# Fitting a helical minibinder to a Streptomyces killer toxin-like protein

A site built from strands and loops, with aromatic and aliphatic side chains lying beside exposed backbone groups and an acidic residue, poses a mixed chemical problem. A binder has to cover nonpolar surface while replacing the hydrogen bonds that polar groups would otherwise make with water. Here the target was a Streptomyces killer toxin-like beta/gamma crystallin domain-containing protein from Streptomycetaceae, and the binder was a 65-residue helical minibinder.

Target sequence, possibly one domain of the protein: MTLAAATVVGGGVVAASPASAIGPVQCPGGGAKAYGIELWMSGWQLCYAGSVGAIYPNVDGVNLVTSQWNNGIITANGTPYNLYAGGSLSFTSAHVSEVQIV

Starting binder: PVELFIQLYQQLQQIKSKDSVKDFKVSFKKFYKRQMKEAKKNPELRKIYKALFKIIMKLVKKLLN

Predicted starting complex, target first:
Amino acid sequence: MTLAAATVVGGGVVAASPASAIGPVQCPGGGAKAYGIELWMSGWQLCYAGSVGAIYPNVDGVNLVTSQWNNGIITANGTPYNLYAGGSLSFTSAHVSEVQIV
Amino acid sequence: PVELFIQLYQQLQQIKSKDSVKDFKVSFKKFYKRQMKEAKKNPELRKIYKALFKIIMKLVKKLLN
Repeated sequence: MTLAAATVVGGGVVAASPASAIGPVQCPGGGAKAYGIELWMSGWQLCYAGSVGAIYPNVDGVNLVTSQWNNGIITANGTPYNLYAGGSLSFTSAHVSEVQIV
Repeated sequence: PVELFIQLYQQLQQIKSKDSVKDFKVSFKKFYKRQMKEAKKNPELRKIYKALFKIIMKLVKKLLN
């Protein structure tokens, strides 16, 4: 139930996921990349991090999905795509229903 | 997914341009409709989602003013 301690002290949001399954984390801002999986819409983003698992954002308008450290499966417009660490997936305003870290 | 509503609210607070707020608004309304459909048989959850929708839309409207 408890999400990452985004309200914890320290210099802003730490995307530390204390051994929990994938969950929402605050994006670092300024275009910096989180250590998880990022969904990029037109001028805004949603970020997810954690251990193996799936989350269901059900968000429209996704143009790019990126990952630095995680392999995952992104279901966009009903089709699952592999996302490899260091990689990206480009779309034209896709509906992303599932983000999975494997 | 109350946490997903909270995530959306937090991101909305970071959006700098009205064009991006408009894009967010379209995506958020579709997200809300899906969540309400999924919560069709759970009146208590629907109440929570409606309250969150109102809070978030109030901020959307303020940012587009």

All structures and binding outcomes described here were computed, and none was measured. Each design was made by mutating the template, meaning the best binder so far, and was compared with it.

## Asparagine in place of Gln11

Asparagine in place of the binder's Gln11 was predicted to weaken binding greatly. Gln11, in helix 1, had rested against target Gln45 and Leu46, and the variant could not be placed reliably. Asparagine keeps the amide but is a methylene shorter, so reach probably mattered.

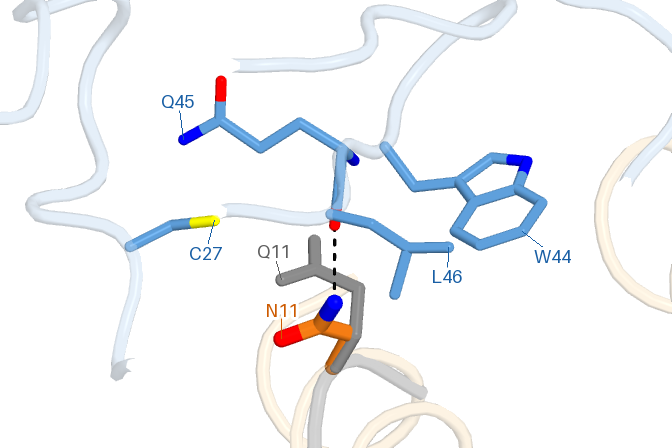
Asparagine in place of Gln11 near target Cys27, Trp44, Gln45 and Leu46, with the old side chain gray, the new one orange and target residues blue. The close-ups each come from a single predicted structure, whose polar contacts are dashed; the text follows the consensus of the predictions, so the two can differ.

## Alanine in place of Ser20, arginine in place of Lys50

Together, alanine at 20 and arginine at 50 gave a predicted gain. Ser20, in helix 2, had hydrogen-bonded to the backbone of target Ser42. Alanine gave up that bond but stayed against target Gly43, while binder Gln11 gained a hydrogen bond to the backbone of target Gln45.

Position 50, in helix 3, made no lasting target contact before or after. Alanine's preference for helices may have helped, but neither mutation was tested alone. Both were carried forward in the new template.

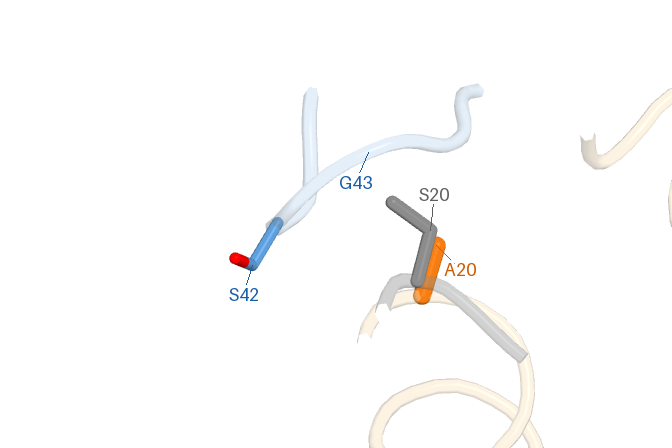
Alanine in place of Ser20, beside target Ser42 and Gly43.

## Valine in place of Ser27, histidine in place of Lys30

Valine at 27 with histidine at 30 brought a large predicted loss, leaving no dependable binding mode. In helix 2, Ser27 had touched target Trp44 and hydrogen-bonded to the backbone of target Asp60, a residue that binder Lys30 also contacted. Valine lacks the hydroxyl and histidine is mostly uncharged, so either could have been responsible.

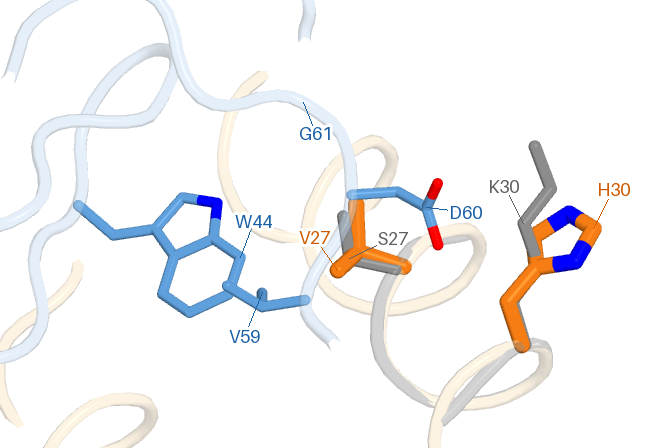
Valine at 27 and histidine at 30, overlaid on the template's pose, with target Trp44, Val59, Asp60 and Gly61.

## Isoleucine in place of Gln7

With isoleucine at 7, the design was predicted to bind far more weakly, and its placement became uncertain. From helix 1, Gln7 had lain against target Pro24, Leu46 and Tyr48, hydrogen-bonding to Tyr48 and the backbone of target Cys47. A purely nonpolar side chain apparently could not stand in for that amide.

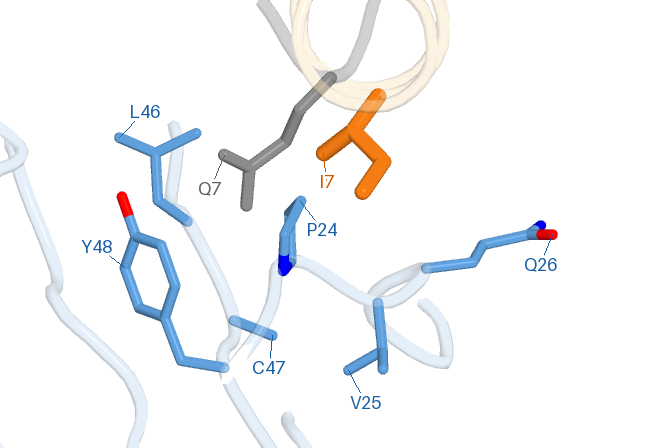
Isoleucine in place of Gln7, among target Pro24, Val25, Gln26, Leu46, Cys47 and Tyr48.

## Isoleucine in place of Leu4, leucine in place of Phe31

Isoleucine at 4 and leucine at 31 were predicted to destabilize the complex severely. Leu4, in helix 1, had met target Ile55, whereas isoleucine only grazed target Tyr56 and Pro57. Phe31, in helix 2, had covered target Pro57 and Asn58, whereas leucine scarcely reached these or Val59. Binder Arg34 also lost contact with target Asn58. Both mutations preserved hydrophobicity, which suggested that shape mattered at one or both positions.

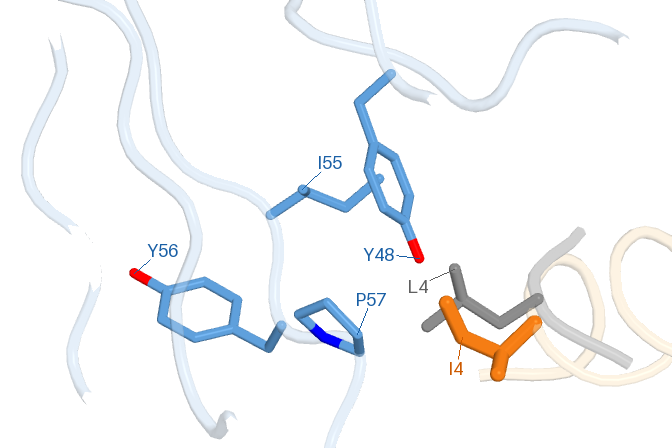
Isoleucine in place of Leu4, with target Tyr48, Ile55, Tyr56 and Pro57.

## Leucine in place of Ala20, methionine in place of Phe24

Pairing leucine at 20 with methionine at 24 was predicted to be highly damaging, and no convincing complex emerged. Along helix 2, Ala20 had sat against target Gly43 and Phe24 against target Trp44. Crowding of the target loop and loss of aromatic packing were both plausible causes.

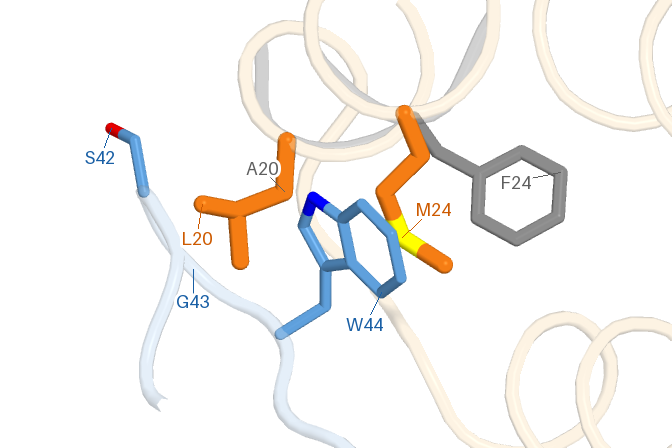
Leucine at 20 and methionine at 24, laid onto the template's pose beside target Ser42, Gly43 and Trp44.

## Threonine in place of Glu3, methionine in place of Leu8

Threonine at 3 and methionine at 8, both in helix 1, were predicted to be tolerated, with no clear change, so the template was retained. Threonine only brushed target Pro24, where Glu3 had packed. Methionine kept leucine's contact with target Leu46 but exchanged target Trp44 for Val59, perhaps trading one nonpolar contact for a comparable one.

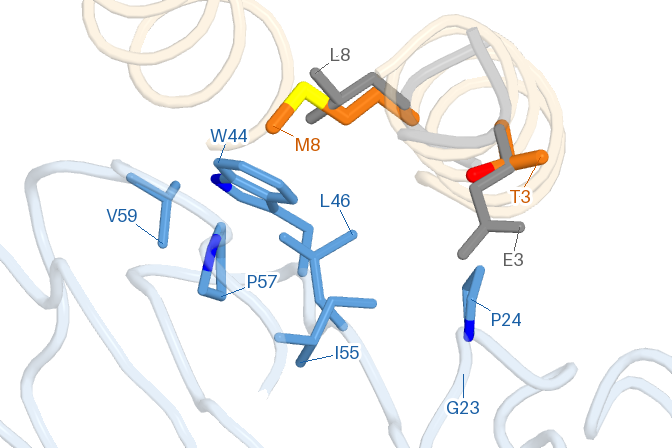
Methionine at 8 and threonine at 3, with target Gly23, Pro24, Trp44, Leu46, Ile55, Pro57 and Val59.

## Asparagine in place of Gln7, isoleucine in place of Phe24

Asparagine at 7 combined with isoleucine at 24 produced a large predicted loss, with no trustworthy arrangement on the target. The shorter amide may have fallen short of target Cys47 and Tyr48, and isoleucine offered no ring to target Trp44. The effects could not be separated.

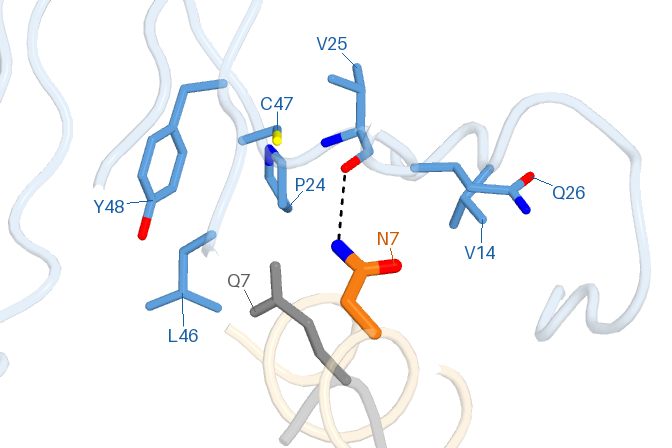
Asparagine in place of Gln7, with target Val14, Pro24, Val25, Gln26, Leu46, Cys47 and Tyr48.

## Leucine in place of Phe24

Leucine at 24, as a single mutation, was predicted to weaken binding sharply. Phe24 had leaned on target Trp44, and without it the binder had no well-defined position. Since leucine is hydrophobic and suits helices, the indole probably needed phenylalanine's broad ring, a reading consistent with the methionine and isoleucine designs.

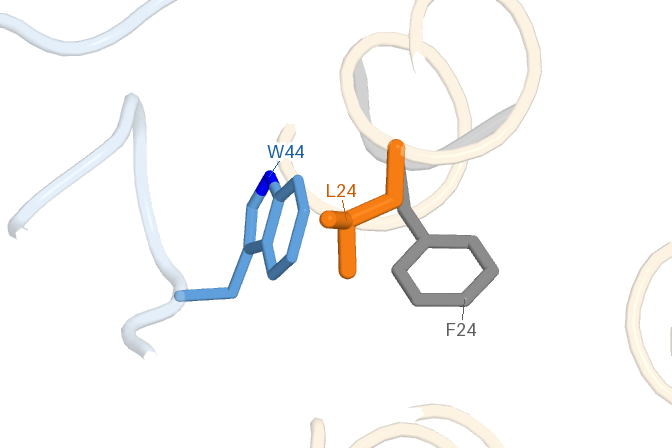
Leucine in place of Phe24, superimposed on the template's pose next to target Trp44.

## Leucine in place of Asp23

The design with leucine at 23 was predicted to bind much more weakly and could not be docked with confidence. Asp23, in helix 2, had touched target Ser42 and hydrogen-bonded to target Trp44. Leucine cannot accept a hydrogen bond and may have left the indole NH without a partner.

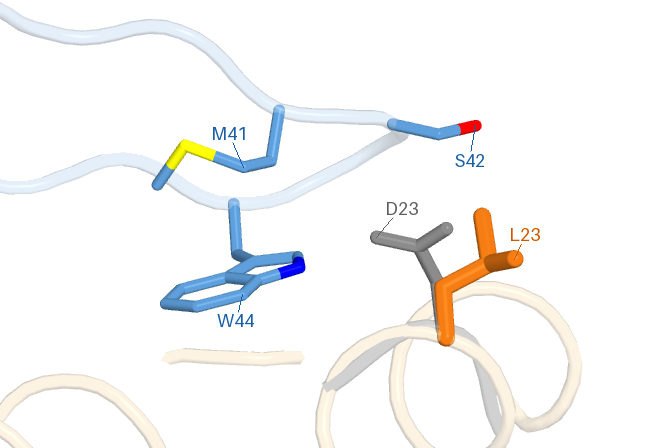
Leucine in place of Asp23, overlaid on the template's pose with target Met41, Ser42 and Trp44.

## Tryptophan in place of Ala20

Tryptophan at 20 was predicted to be severely damaging, and the bound geometry was unresolved. Alanine's methyl group had rested on target Gly43. Because glycine has no side chain, the helix probably approached the loop backbone too closely to admit an indole.

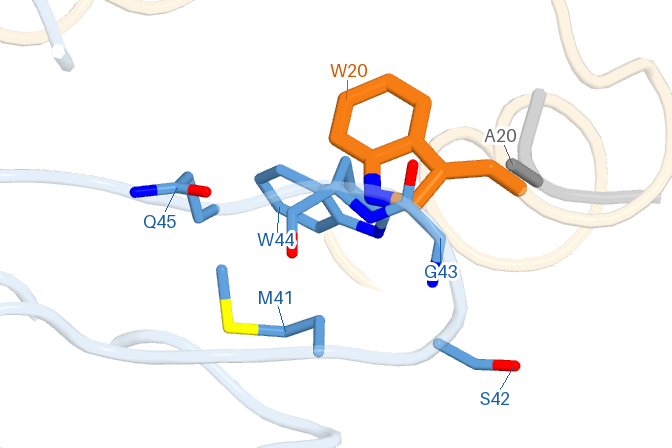
Tryptophan in place of Ala20, laid onto the template's pose near target Met41, Ser42, Gly43, Trp44 and Gln45.

## Histidine in place of Ala20

Histidine at 20 led to a large predicted loss, with no reliable fit to the target. Its ring is smaller and more polar than tryptophan's, yet it was presumably still too bulky for alanine's spot against target Gly43.

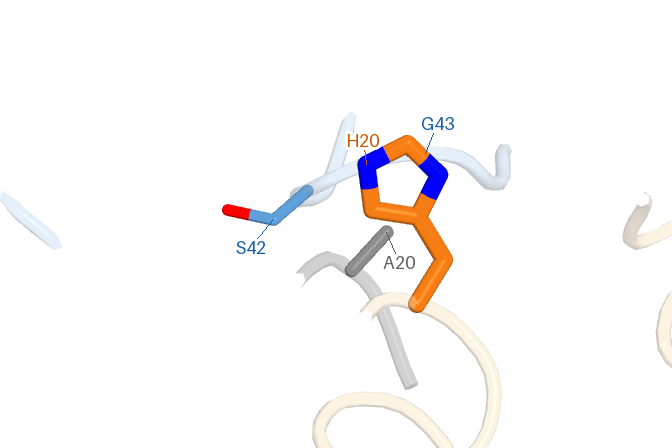
Histidine in place of Ala20, beside target Ser42 and Gly43.

## Histidine in place of Gln11

Placing histidine at 11 was predicted to destabilize the complex greatly, leaving the binder's orientation in doubt. In the template, Gln11 contacted target Cys27 and Leu46 and hydrogen-bonded to the backbone of target Gln45. Histidine and asparagine can both form hydrogen bonds, so glutamine's length and flexibility seemed to be what set it apart.

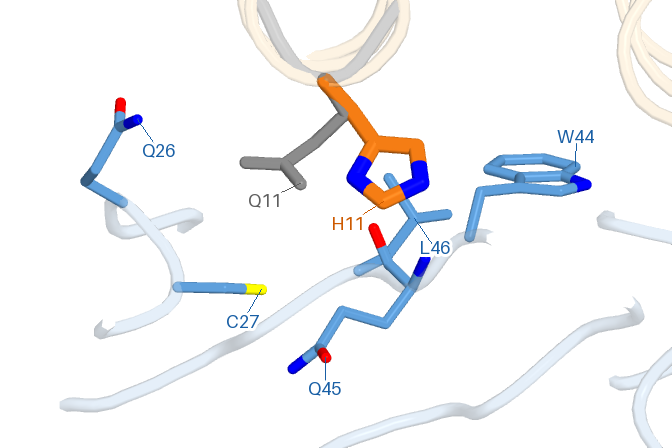
Histidine in place of Gln11, overlaid on the template's pose with target Gln26, Cys27, Trp44, Gln45 and Leu46.

## Phenylalanine in place of Leu8, arginine in place of Phe24

With phenylalanine at 8 and arginine at 24, the design was predicted to bind far more weakly and formed no credible interface. Leu8 had contacted target Trp44 and Leu46, and Phe24 the same tryptophan. Losing the ring at 24 could have sufficed, so little could be inferred about phenylalanine at 8.

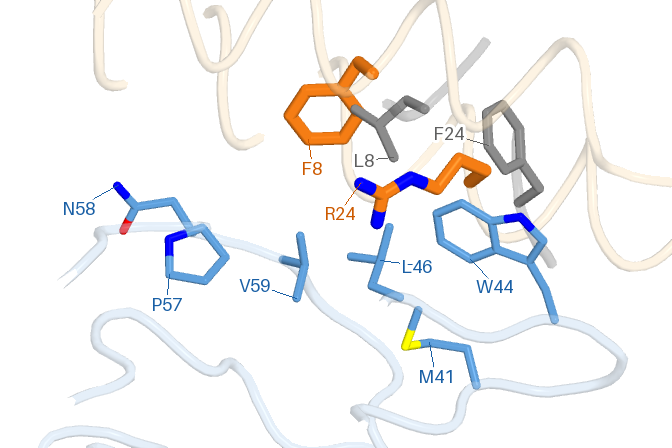
Arginine at 24 and phenylalanine at 8, with target Met41, Trp44, Leu46, Pro57, Asn58 and Val59.

## Phenylalanine in place of Asp23

Phenylalanine at 23 was predicted to weaken binding drastically, and no firm placement was found. Like leucine, it put nonpolar bulk where aspartate had met target Ser42 and hydrogen-bonded to target Trp44. This position appeared to need a compact polar partner for the indole.

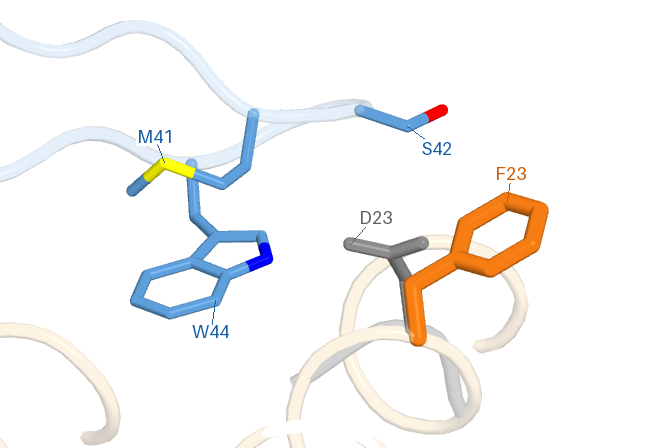
Phenylalanine in place of Asp23, superimposed on the template's pose with target Met41, Ser42 and Trp44.

## Asparagine in place of Ala20

Asparagine at 20 resulted in a large predicted loss. It kept alanine's contact with target Gly43 and added target Ser42. Binder Gln11 shifted its packing from target Cys27 to Gln45, and binder Ser27 gained packing against target Asp60. These contacts did not explain the loss, although asparagine's greater size and poor helix propensity may have contributed.

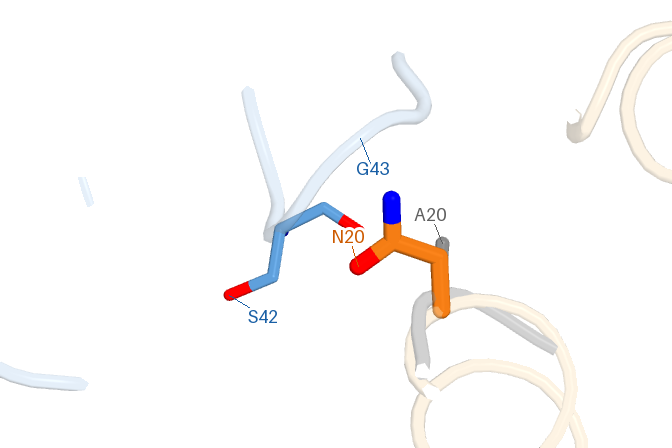
Asparagine in place of Ala20, next to target Ser42 and Gly43.

## Asparagine in place of Gln14

Asparagine at 14 was predicted to be tolerated, leaving binding about the same, and was not carried forward. Gln14, in helix 1, had only skimmed target Gln26, and asparagine made no persistent contact. There was probably little to lose at this edge of the interface.

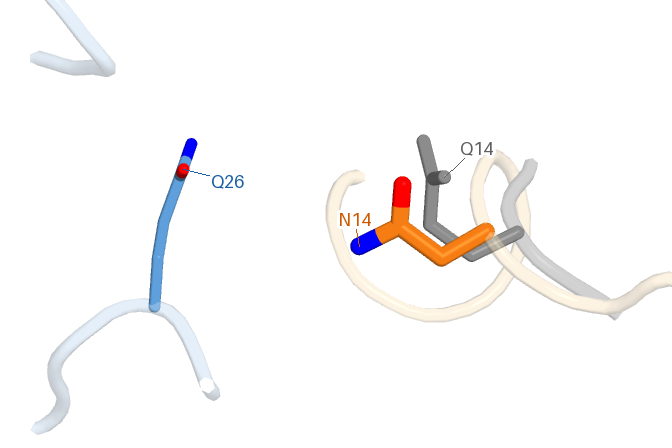
Asparagine in place of Gln14, with target Gln26.

## Histidine in place of Leu8

Histidine at 8 was predicted to strengthen binding, and this design became the template. Leucine had contacted target Trp44 and Leu46, while histidine retained only Trp44. Binder Leu4 also lost its packing against target Ile55, as did binder Phe31 against target Asn58. The contacts alone therefore did not account for the gain. The imidazole may have paired well with the indole, though no new hydrogen bond was seen from it.

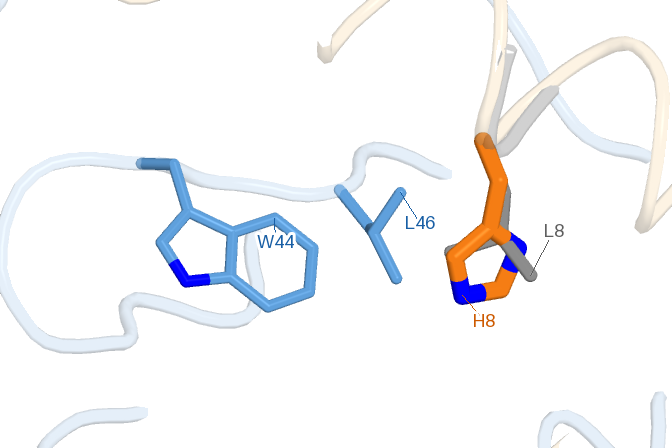
Histidine in place of Leu8, beside target Trp44 and Leu46.

## Arginine in place of Ala20

Arginine at 20 was predicted to be very damaging, with no settled binding mode. Despite its flexibility, the long, charged side chain probably could not fit where alanine met target Gly43, in keeping with the other large residues tried there.

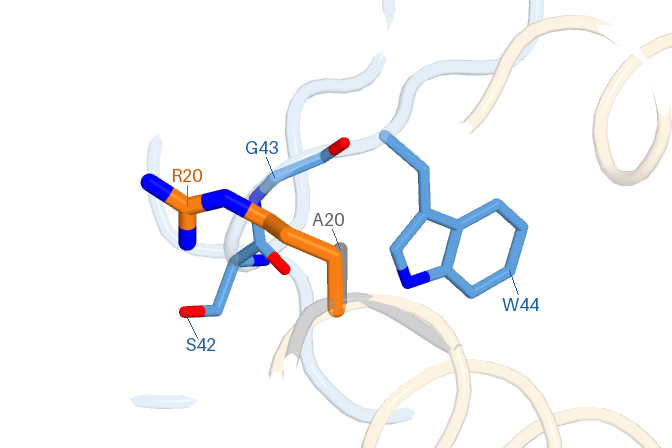
Arginine in place of Ala20, laid onto the template's pose with target Ser42, Gly43 and Trp44.

## What this target wants from a binder

The best design carried histidine in place of Leu8, alanine in place of Ser20 and arginine in place of Lys50. It was predicted to bind far more tightly than the starting binder, through a confidently modelled interface.

Final binder: PVELFIQHYQQLQQIKSKDAVKDFKVSFKKFYKRQMKEAKKNPELRKIYRALFKIIMKLVKKLLN

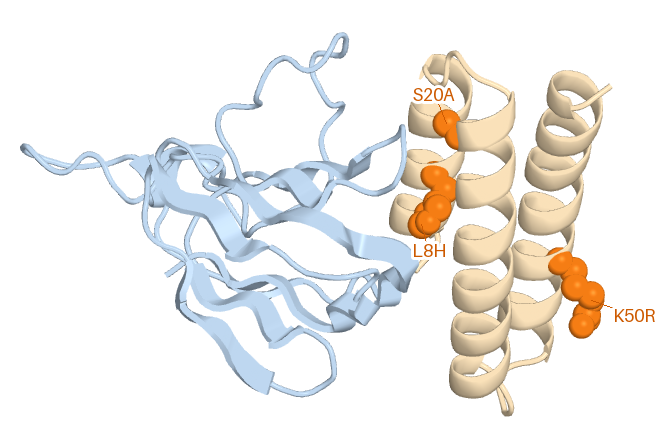
The whole final complex, with the target pale blue, the binder pale orange and side chains that differ from the start as orange spheres.

The predictions favored surrounding target Trp44 with complementary binder side chains: histidine at 8, an aromatic phenylalanine at 24 and a hydrogen-bonding aspartate at 23. Binder Ile15, which was never varied, and Ser27 also touched this tryptophan. Opposite target Gly43, position 20 was best kept very small, with alanine in the best design.

On helix 1, the predictions favored long, flexible amides. Binder Gln7 hydrogen-bonded to target Tyr48 and the Cys47 backbone, and in the final complex binder Gln11 bonded to the backbones of target Cys27 and Gln45.

On helix 2, they favored keeping binder Ser27, Lys30 and Arg34 around target Asp60, and binder Phe31 against target Pro57. This evidence was less direct, since positions 27, 30 and 31 changed only in double mutants. Arg34, which formed a salt bridge with target Asp60 and a hydrogen bond to target His95, was never mutated.

Binder positions 3 and 14 appeared more forgiving. The predictions argued against bulk at 20, nonpolar residues at 23, loss of the ring at 24, and shortening or replacing the glutamines at 7 and 11.